Reading mutations at a minibinder interface

The surface to be covered is mostly one face of a long helix, a stripe of leucine, isoleucine and methionine edged by charged and polar side chains. It belongs to an HTH psq-type domain-containing protein.

Target sequence: MNSAELGAIARRNAGLLEQIQKAQQEIEERQRLIRRLQAEMKESVKASGAKVTPGVCACVKDSVQRGNSYAEVGQAFGISKATVSLIVNNKYRTKSLLKGT

Starting binder, 74 residues: MSEEEMEKLQEKIKKKLKAIKKANDTKIKFLEESVKDGDASNTKKKLIKALKEENAEIDKALELLEELERERKS

Predicted structure:
């Protein structure tokens, strides 16, 4: 490989590294946006209470079965990990089952 | 920075990006199921969009890292 070919490779690699650094910066900016939206959603759930439907319960059970942590599942659905544990252990009572008795 | 140090940094970046993408996929799945169950909000829709867009940027960065690896091995 001659000197001109080595120079071209070096310039291409420097360009690739610069693009990777820019992509990392953009990812970090998106992570800040995502954290803000998650906080907004958590406050909305806190004010109105969590909506835990039978469909959500099925998804929670499936997600834990797939190896996701209780904390990860709870954060995604806006419920506590204690609630996730109750759902997985079939101890959670949905509001549709509490008919004013 | 040595070539060895650069290689270790690139591998650390790759592992971090893959972990972020895996977490995002999990969150997207949960949020989309919530939307299908009728618990859709504007904030949830914005969050799904942001997570998918971050995954697209992660995929681009991973492809660039793989191309850089191929250049070092040639």
């Amino acid at each position: 490989m001659n000197s001109a070919e080595l120079g071209a490779i070096a310039r291409r690699n420097a360009g690739l590294l610069e693009q990777i650094q820019k992509a990392q910066q953009e990812i970090e900016e998106r992570q800040r946006l995502i954290r803000r939206l998650q906080a907004e959603m958590k406050e909305s759930v806190k004010a109105s209470g969590a909506k835990v439907t039978p469909g959500v319960c099925a998804c929670v059970k499936d997600s834990v079965q797939r190896g996701n942590s209780y904390a990860e599942v709870g954060q995604a659905f806006g419920i506590s990990k204690a609630t996730v544990s109750l759902i997985v252990n079939n101890k959670y009572r949905t509001k549709s089952l509490l008919k004013g008795t | 920075m040595s070539e060895e140090e650069m290689e270790k940094l690139q591998e650390k970046i790759k592992k971090k990006l893959k972990a972020i993408k895996k977490a995002n996929d999990t969150k997207i799945k949960f949020l989309e199921e919530s939307v299908k169950d009728g618990d859709a909000s504007n904030t949830k829709k914005k969050l799904i969009k942001a997570l998918k867009e971050e995954n697209a940027e992660i995929d681009k960065a991973l492809e660039l890292l793989e191309e850089l690896e191929r250049e070092r091995k040639s």

The binder lays its second helix along that stripe, from target Met41 back to Arg12, while its first helix reaches toward target Cys59. All structures and changes in binding here come from a computational model, and none is measured. Mutations are always in the binder, and each variant is compared with the parent sequence, the best design up to that point.

1. What does E57I do in the binder's second helix? Predicted affinity is far higher. The glutamate lay against target Ile27 and Arg30, but close to the like charge of Glu26. Isoleucine keeps those neighbours and adds target Ala23, so the gain probably combines relief of repulsion with better hydrophobic packing. E57I enters the parent sequence.

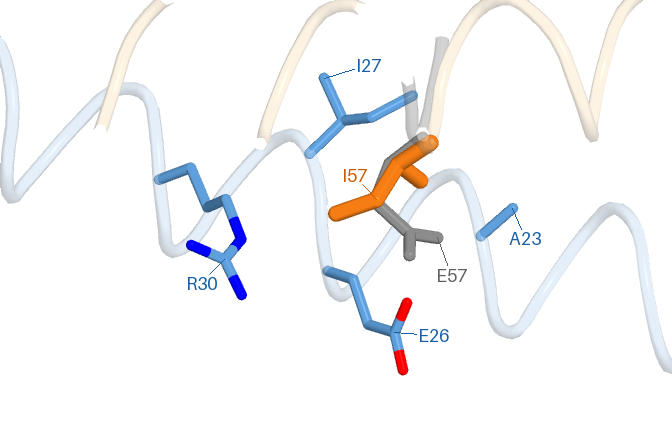
E57I, with the old side chain gray, the new one orange, and target Ala23, Glu26, Ile27 and Arg30 blue. These views use one predicted model apiece and draw its polar contacts as dashes; the text goes by what most predictions agree on, which may be fewer bonds.

2. How does L47A fare, earlier in the same helix? It is predicted to be strongly deleterious. Leucine fits among target Ile34, Leu37, Gln38 and Met41, whereas alanine reaches only Leu37 and Met41. Lost packing may contribute, at least in this background, and the leucine stays.

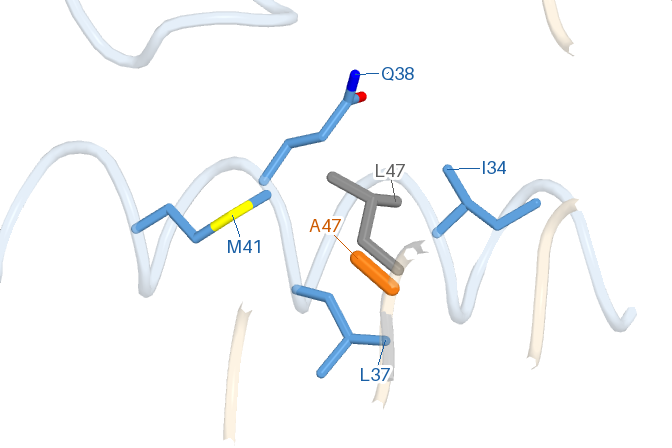
L47A with target Ile34, Leu37, Gln38 and Met41.

3. What about L31F/S34I, in the first helix? The pair is predicted to be neutral. Binder Phe31 keeps target Met41 and adds Ala76, and the new isoleucine meets target Cys59 and Phe77. Binder Leu47 loses Met41, however, so gains and losses may cancel. Neither mutation is kept.

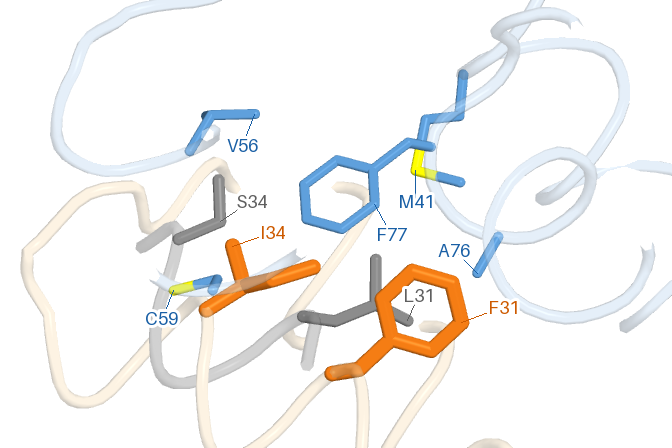
L31F/S34I with target Met41, Val56, Cys59, Ala76 and Phe77.

4. What happens with L47A/E54A? The variant scores level with the parent sequence, which stays. Binder Ala47 holds only target Leu37, and position 54 gives up Ile27, Gln31 and Ile34, keeping Arg30. Hydrogen bonds appear from binder Asn24 and Thr43 to target Gln31 and Glu40, but the contacts do not clearly explain why the penalty of L47A alone vanishes.

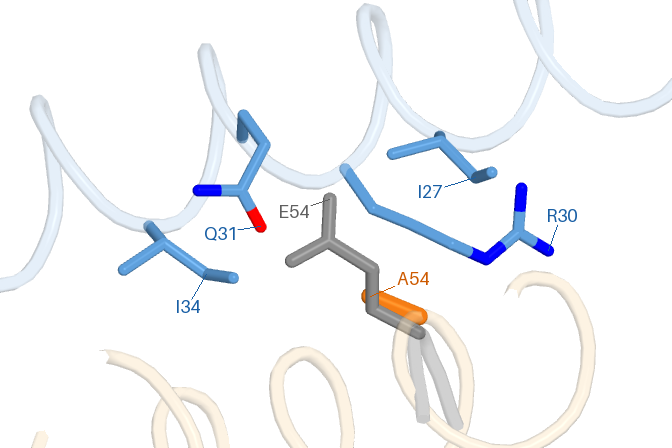
E54A with target Ile27, Arg30, Gln31 and Ile34.

5. Where does D39V/E71S take us? The modelled interaction gets stronger. In the binder's loop, an aspartate that made little contact becomes a valine resting on target Val45 and Ser48. At the far end of the second helix, Ser71 trades a salt bridge with target Arg12 for a hydrogen bond to Asn13. Either could be responsible, and both are carried forward.

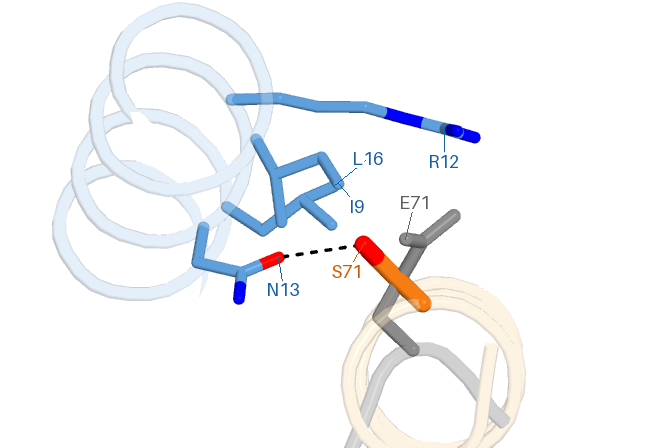
E71S with target Ile9, Arg12, Asn13 and Leu16.

6. And L68K, one turn from that serine? Predicted affinity is lower. Leucine covers target Asn13, Leu16 and Leu17, while lysine retains only Leu16. A flexible, charged side chain seems a poor cover for this largely nonpolar patch, so binder Leu68 remains.

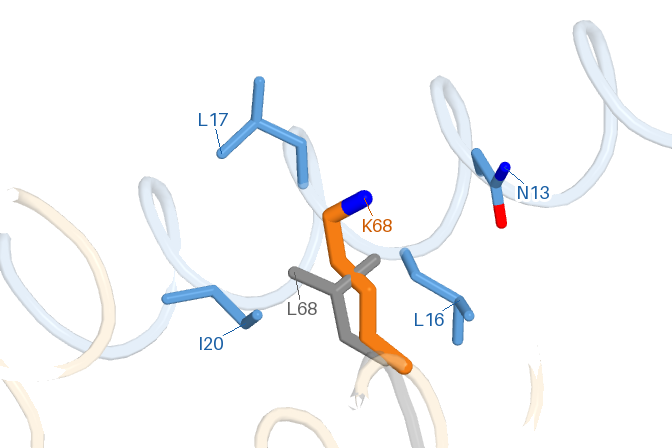
L68K with target Asn13, Leu16, Leu17 and Ile20.

7. What comes of E54M/L65M, both in the second helix? Predicted affinity holds steady, and the parent sequence is unchanged. Binder Met54 keeps the glutamate's contacts with target Ile27, Arg30 and Ile34 and adds Gln31. Binder Met65 sits on target Ile20 just as leucine did, so the methionines largely repeat existing packing.

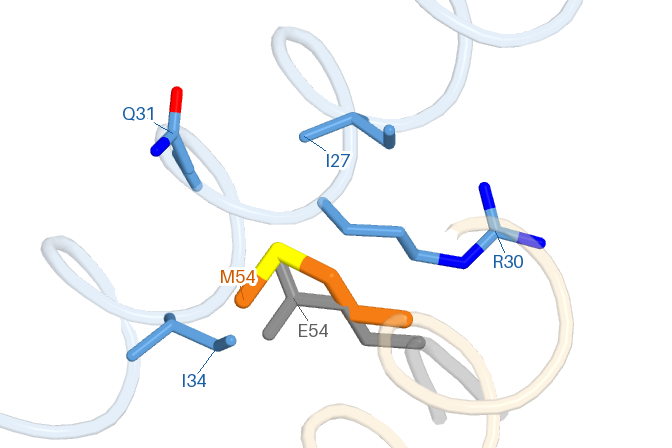
E54M with target Ile27, Arg30, Gln31 and Ile34.

8. How does L65I compare? It is predicted to be neutral and is set aside. Isoleucine branches nearer the backbone than leucine but still meets target Ile20, which apparently accepts several hydrophobic shapes.

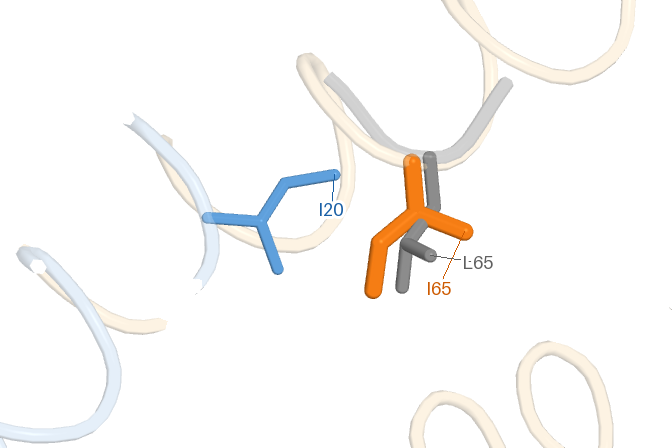
L65I with target Ile20.

9. What follows from E54V/R72L? The modelled interaction is about as strong as before, and neither mutation is adopted. Binder Val54 keeps target Ile27 and Arg30 but falls short of Ile34. Position 72, near the binder's tail, only grazes target Asn13 with either side chain.

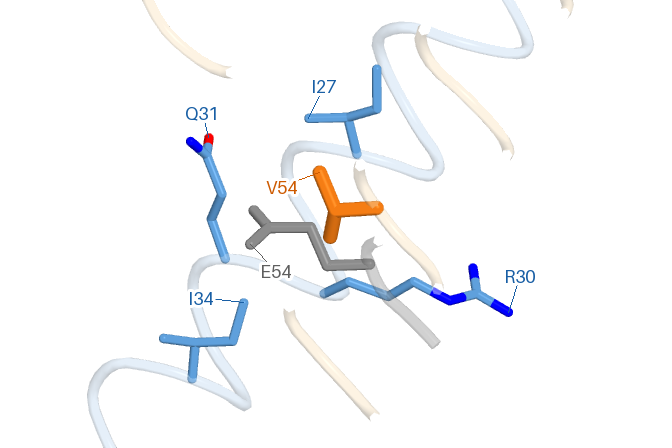
E54V with target Ile27, Arg30, Gln31 and Ile34.

10. What does E54A do by itself? It scores about the same as the parent sequence, which is retained. Alanine lets go of target Ile27 and Ile34 and keeps only Arg30, while binder Ile13 and Leu68 pick up target Ile20. Position 54 evidently can have many neighbours without depending on them.

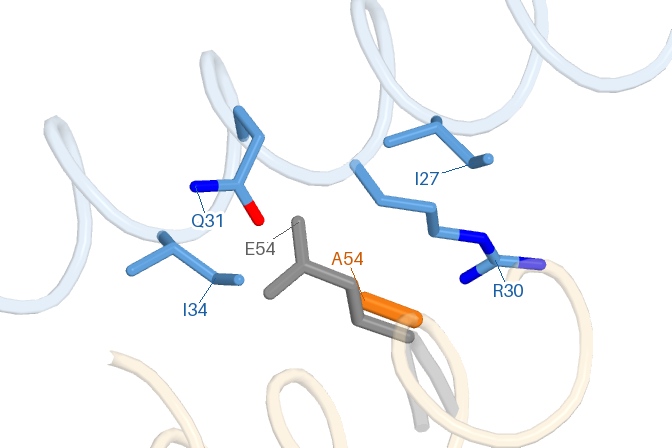
E54A with target Ile27, Arg30, Gln31 and Ile34.

11. What is the effect of F30Y/E54Q? The prediction is neutral again. Binder Tyr30, in the first helix, leaves target Cys59 and Phe77 for Ala76 and a hydrogen bond to Asn68. Binder Gln54 hydrogen-bonds to target Gln31 and the backbone of Ile27. Such bonds may only repay the cost of shedding water, and the pair is dropped.

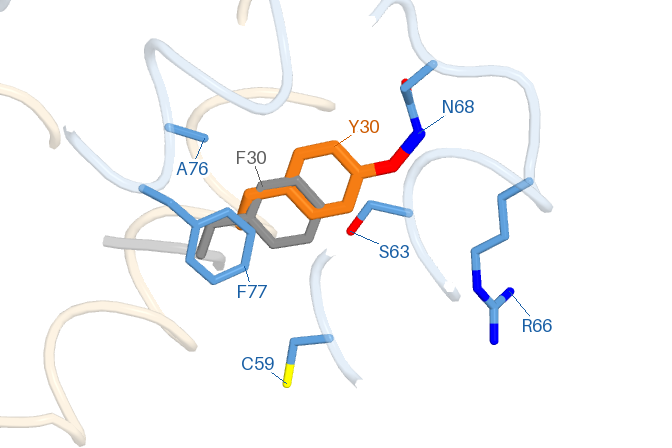
F30Y with target Cys59, Ser63, Arg66, Asn68, Ala76 and Phe77.

12. What about K27L/L51A, one mutation in each helix? This variant is predicted to be beneficial. Binder Lys27 only brushed target Gln38, and leucine lightly touches Ile34 and Cys59 as well. Binder Ala51 mostly withdraws from target Ile34. These contacts do not explain the gain, though the binder's helices might settle together differently. Both mutations join the parent sequence.

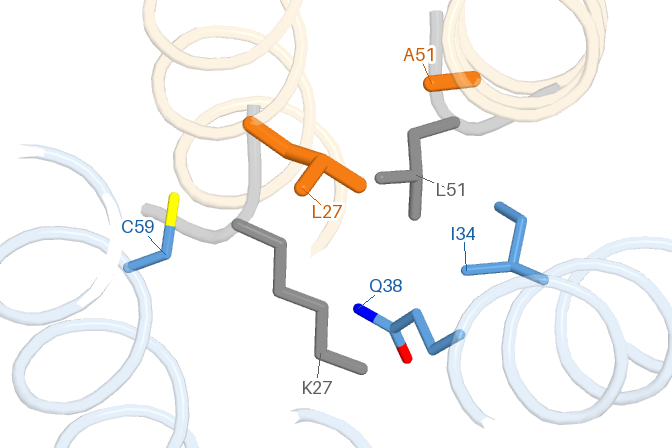
K27L/L51A with target Ile34, Gln38 and Cys59.

13. How does I13T/L65I turn out? Predicted affinity is essentially unchanged, so neither is kept. In the first helix, threonine loses most of the isoleucine's contact with target Gln24, suggesting that this contact matters little. Binder Ile65 again takes over the packing on target Ile20.

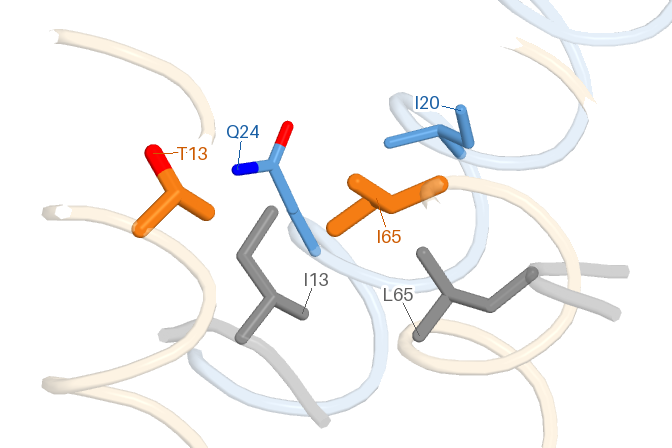
L65I/I13T with target Ile20 and Gln24.

14. What does K46L/A50V bring to the second helix? The variant scores alongside the parent sequence and does not replace it. Binder Leu46 lies on target Leu37, as the lysine's carbon chain did. Binder Val50 extends from target Leu33 to Arg30 and Ile34, yet the wider coverage earns no predicted advantage.

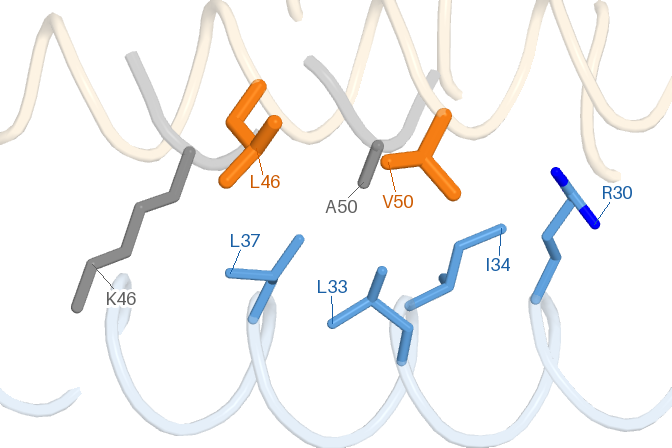
A50V/K46L with target Arg30, Leu33, Ile34 and Leu37.

15. And L17F/A61D? The modelled interaction gets weaker, and the pair is discarded. Binder Phe17 gains packing on target Gln24 and Ile27. Binder Asp61 presses against target Ala23, which binder Ile57 no longer reaches. A carboxylate beside the hydrophobic stripe is a plausible cause, but crowding by the phenylalanine cannot be excluded.

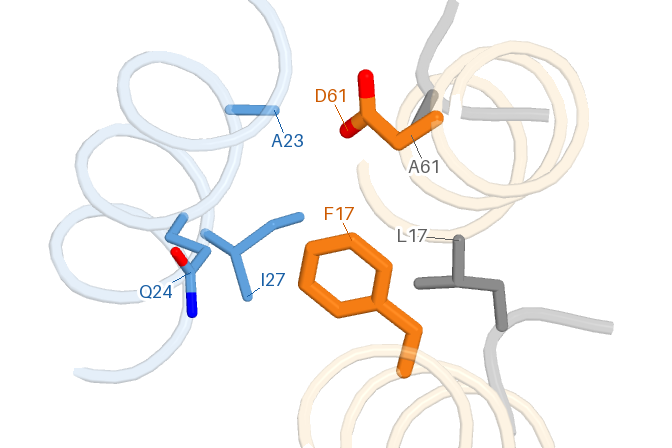
A61D/L17F with target Ala23, Gln24 and Ile27.

16. What happens with L27I/V39I? It is predicted to be neutral, leaving the parent sequence in place. The loop isoleucine rests on target Val45 and Ala50, just as valine does in the parent, and binder position 27 stays marginal, near target Gln38. Both exchanges preserve the hydrophobic chemistry.

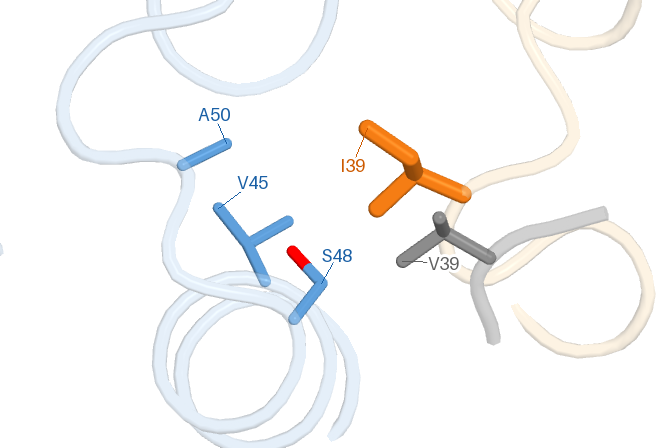
V39I with target Val45, Ser48 and Ala50.

17. What should we expect of A61G/L68V? Predicted affinity is much lower. Binder Gly61 loses a faint contact with target Ala23, and Val68 keeps target Leu16 and Leu17 but loses Asn13. Both residues suit a helix less well than those they replace, which may add to the lost packing. Their shares cannot be separated, and neither is retained.

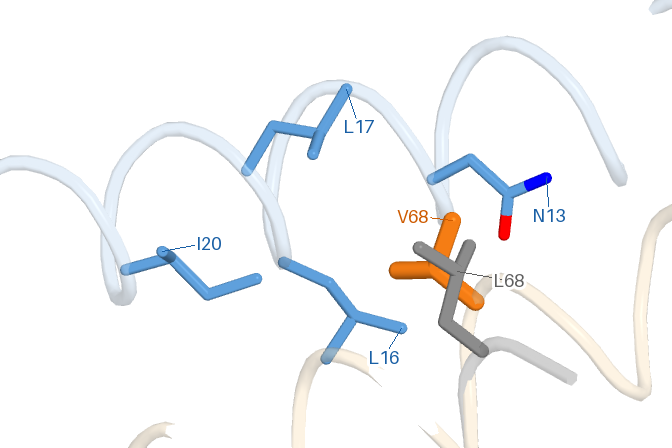
L68V with target Asn13, Leu16, Leu17 and Ile20.

18. How does I57R/S71N fare? It scores far below the parent sequence and is dropped. Binder Arg57 forms a salt bridge with target Glu26, but approaches the like charge of Arg30 and abandons Ala23 and Ile27. Binder Asn71 keeps the hydrogen bond to target Asn13 and adds Ile9. Position 57 is therefore the likelier culprit, though it is not isolated here.

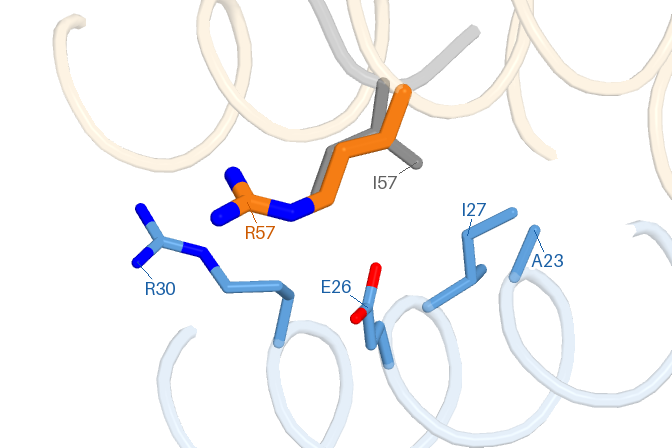
I57R with target Ala23, Glu26, Ile27 and Arg30.

19. What does F30H/R72S do? It is predicted to be deleterious and is not adopted. Binder His30 shifts from target Cys59 to Ala58, while position 72 still scarcely reaches Asn13. Binder Thr43 and Leu47 also lose target Leu37 and Met41, respectively, so a change in how the binder sits may be involved.

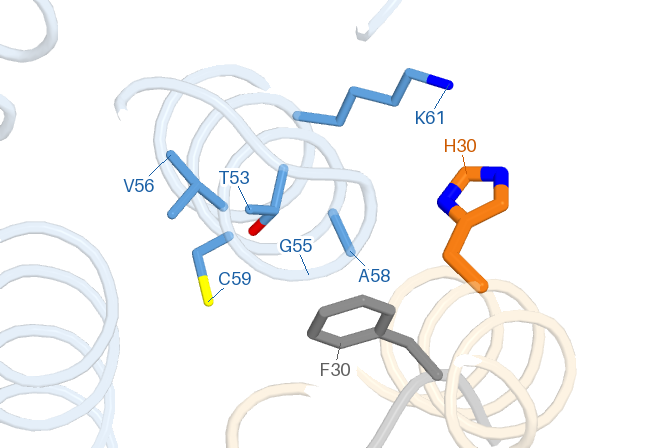
F30H with target Val56, Ala58, Cys59 and Lys61.

The best design overall is variant 12, carrying K27L/D39V/L51A/E57I/E71S. Its predicted affinity is far higher than that of the start, and its interface is modelled with confidence.

Final binder: MSEEEMEKLQEKIKKKLKAIKKANDTLIKFLEESVKDGVASNTKKKLIKAAKEENAIIDKALELLEELERSRKS

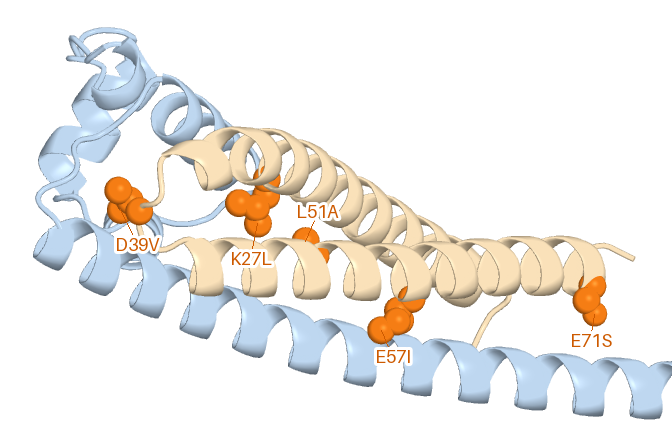
The final complex, with the target pale blue, the binder pale orange and the side chains that differ from the start as orange spheres.

So what does this target want? The predictions favor hydrophobic side chains along its long helix. The clearest cases are binder Ile57, which covers target Ala23 and Ile27 without bringing a charge between Glu26 and Arg30, and binder Leu68, over target Leu16 and Leu17. Binder Leu47, among target Ile34, Leu37 and Met41, is also worth keeping, although its loss is tolerated alongside E54A.

At the ends, the model favors binder Val39 against target Val45 together with Ser71 beside target Asn13. It also favors binder Leu27 with Ala51, and both preferences are known only as pairs. Binder position 54 accepts varied chemistry, and position 65 accepts leucine, isoleucine or methionine.

The predictions argue against charge at binder positions 57 and 68. Less certainly, since these come with other mutations, they disfavor aspartate or glycine at 61, valine at 68 and histidine at 30. Extra contacts or hydrogen bonds alone are no assurance of higher predicted affinity.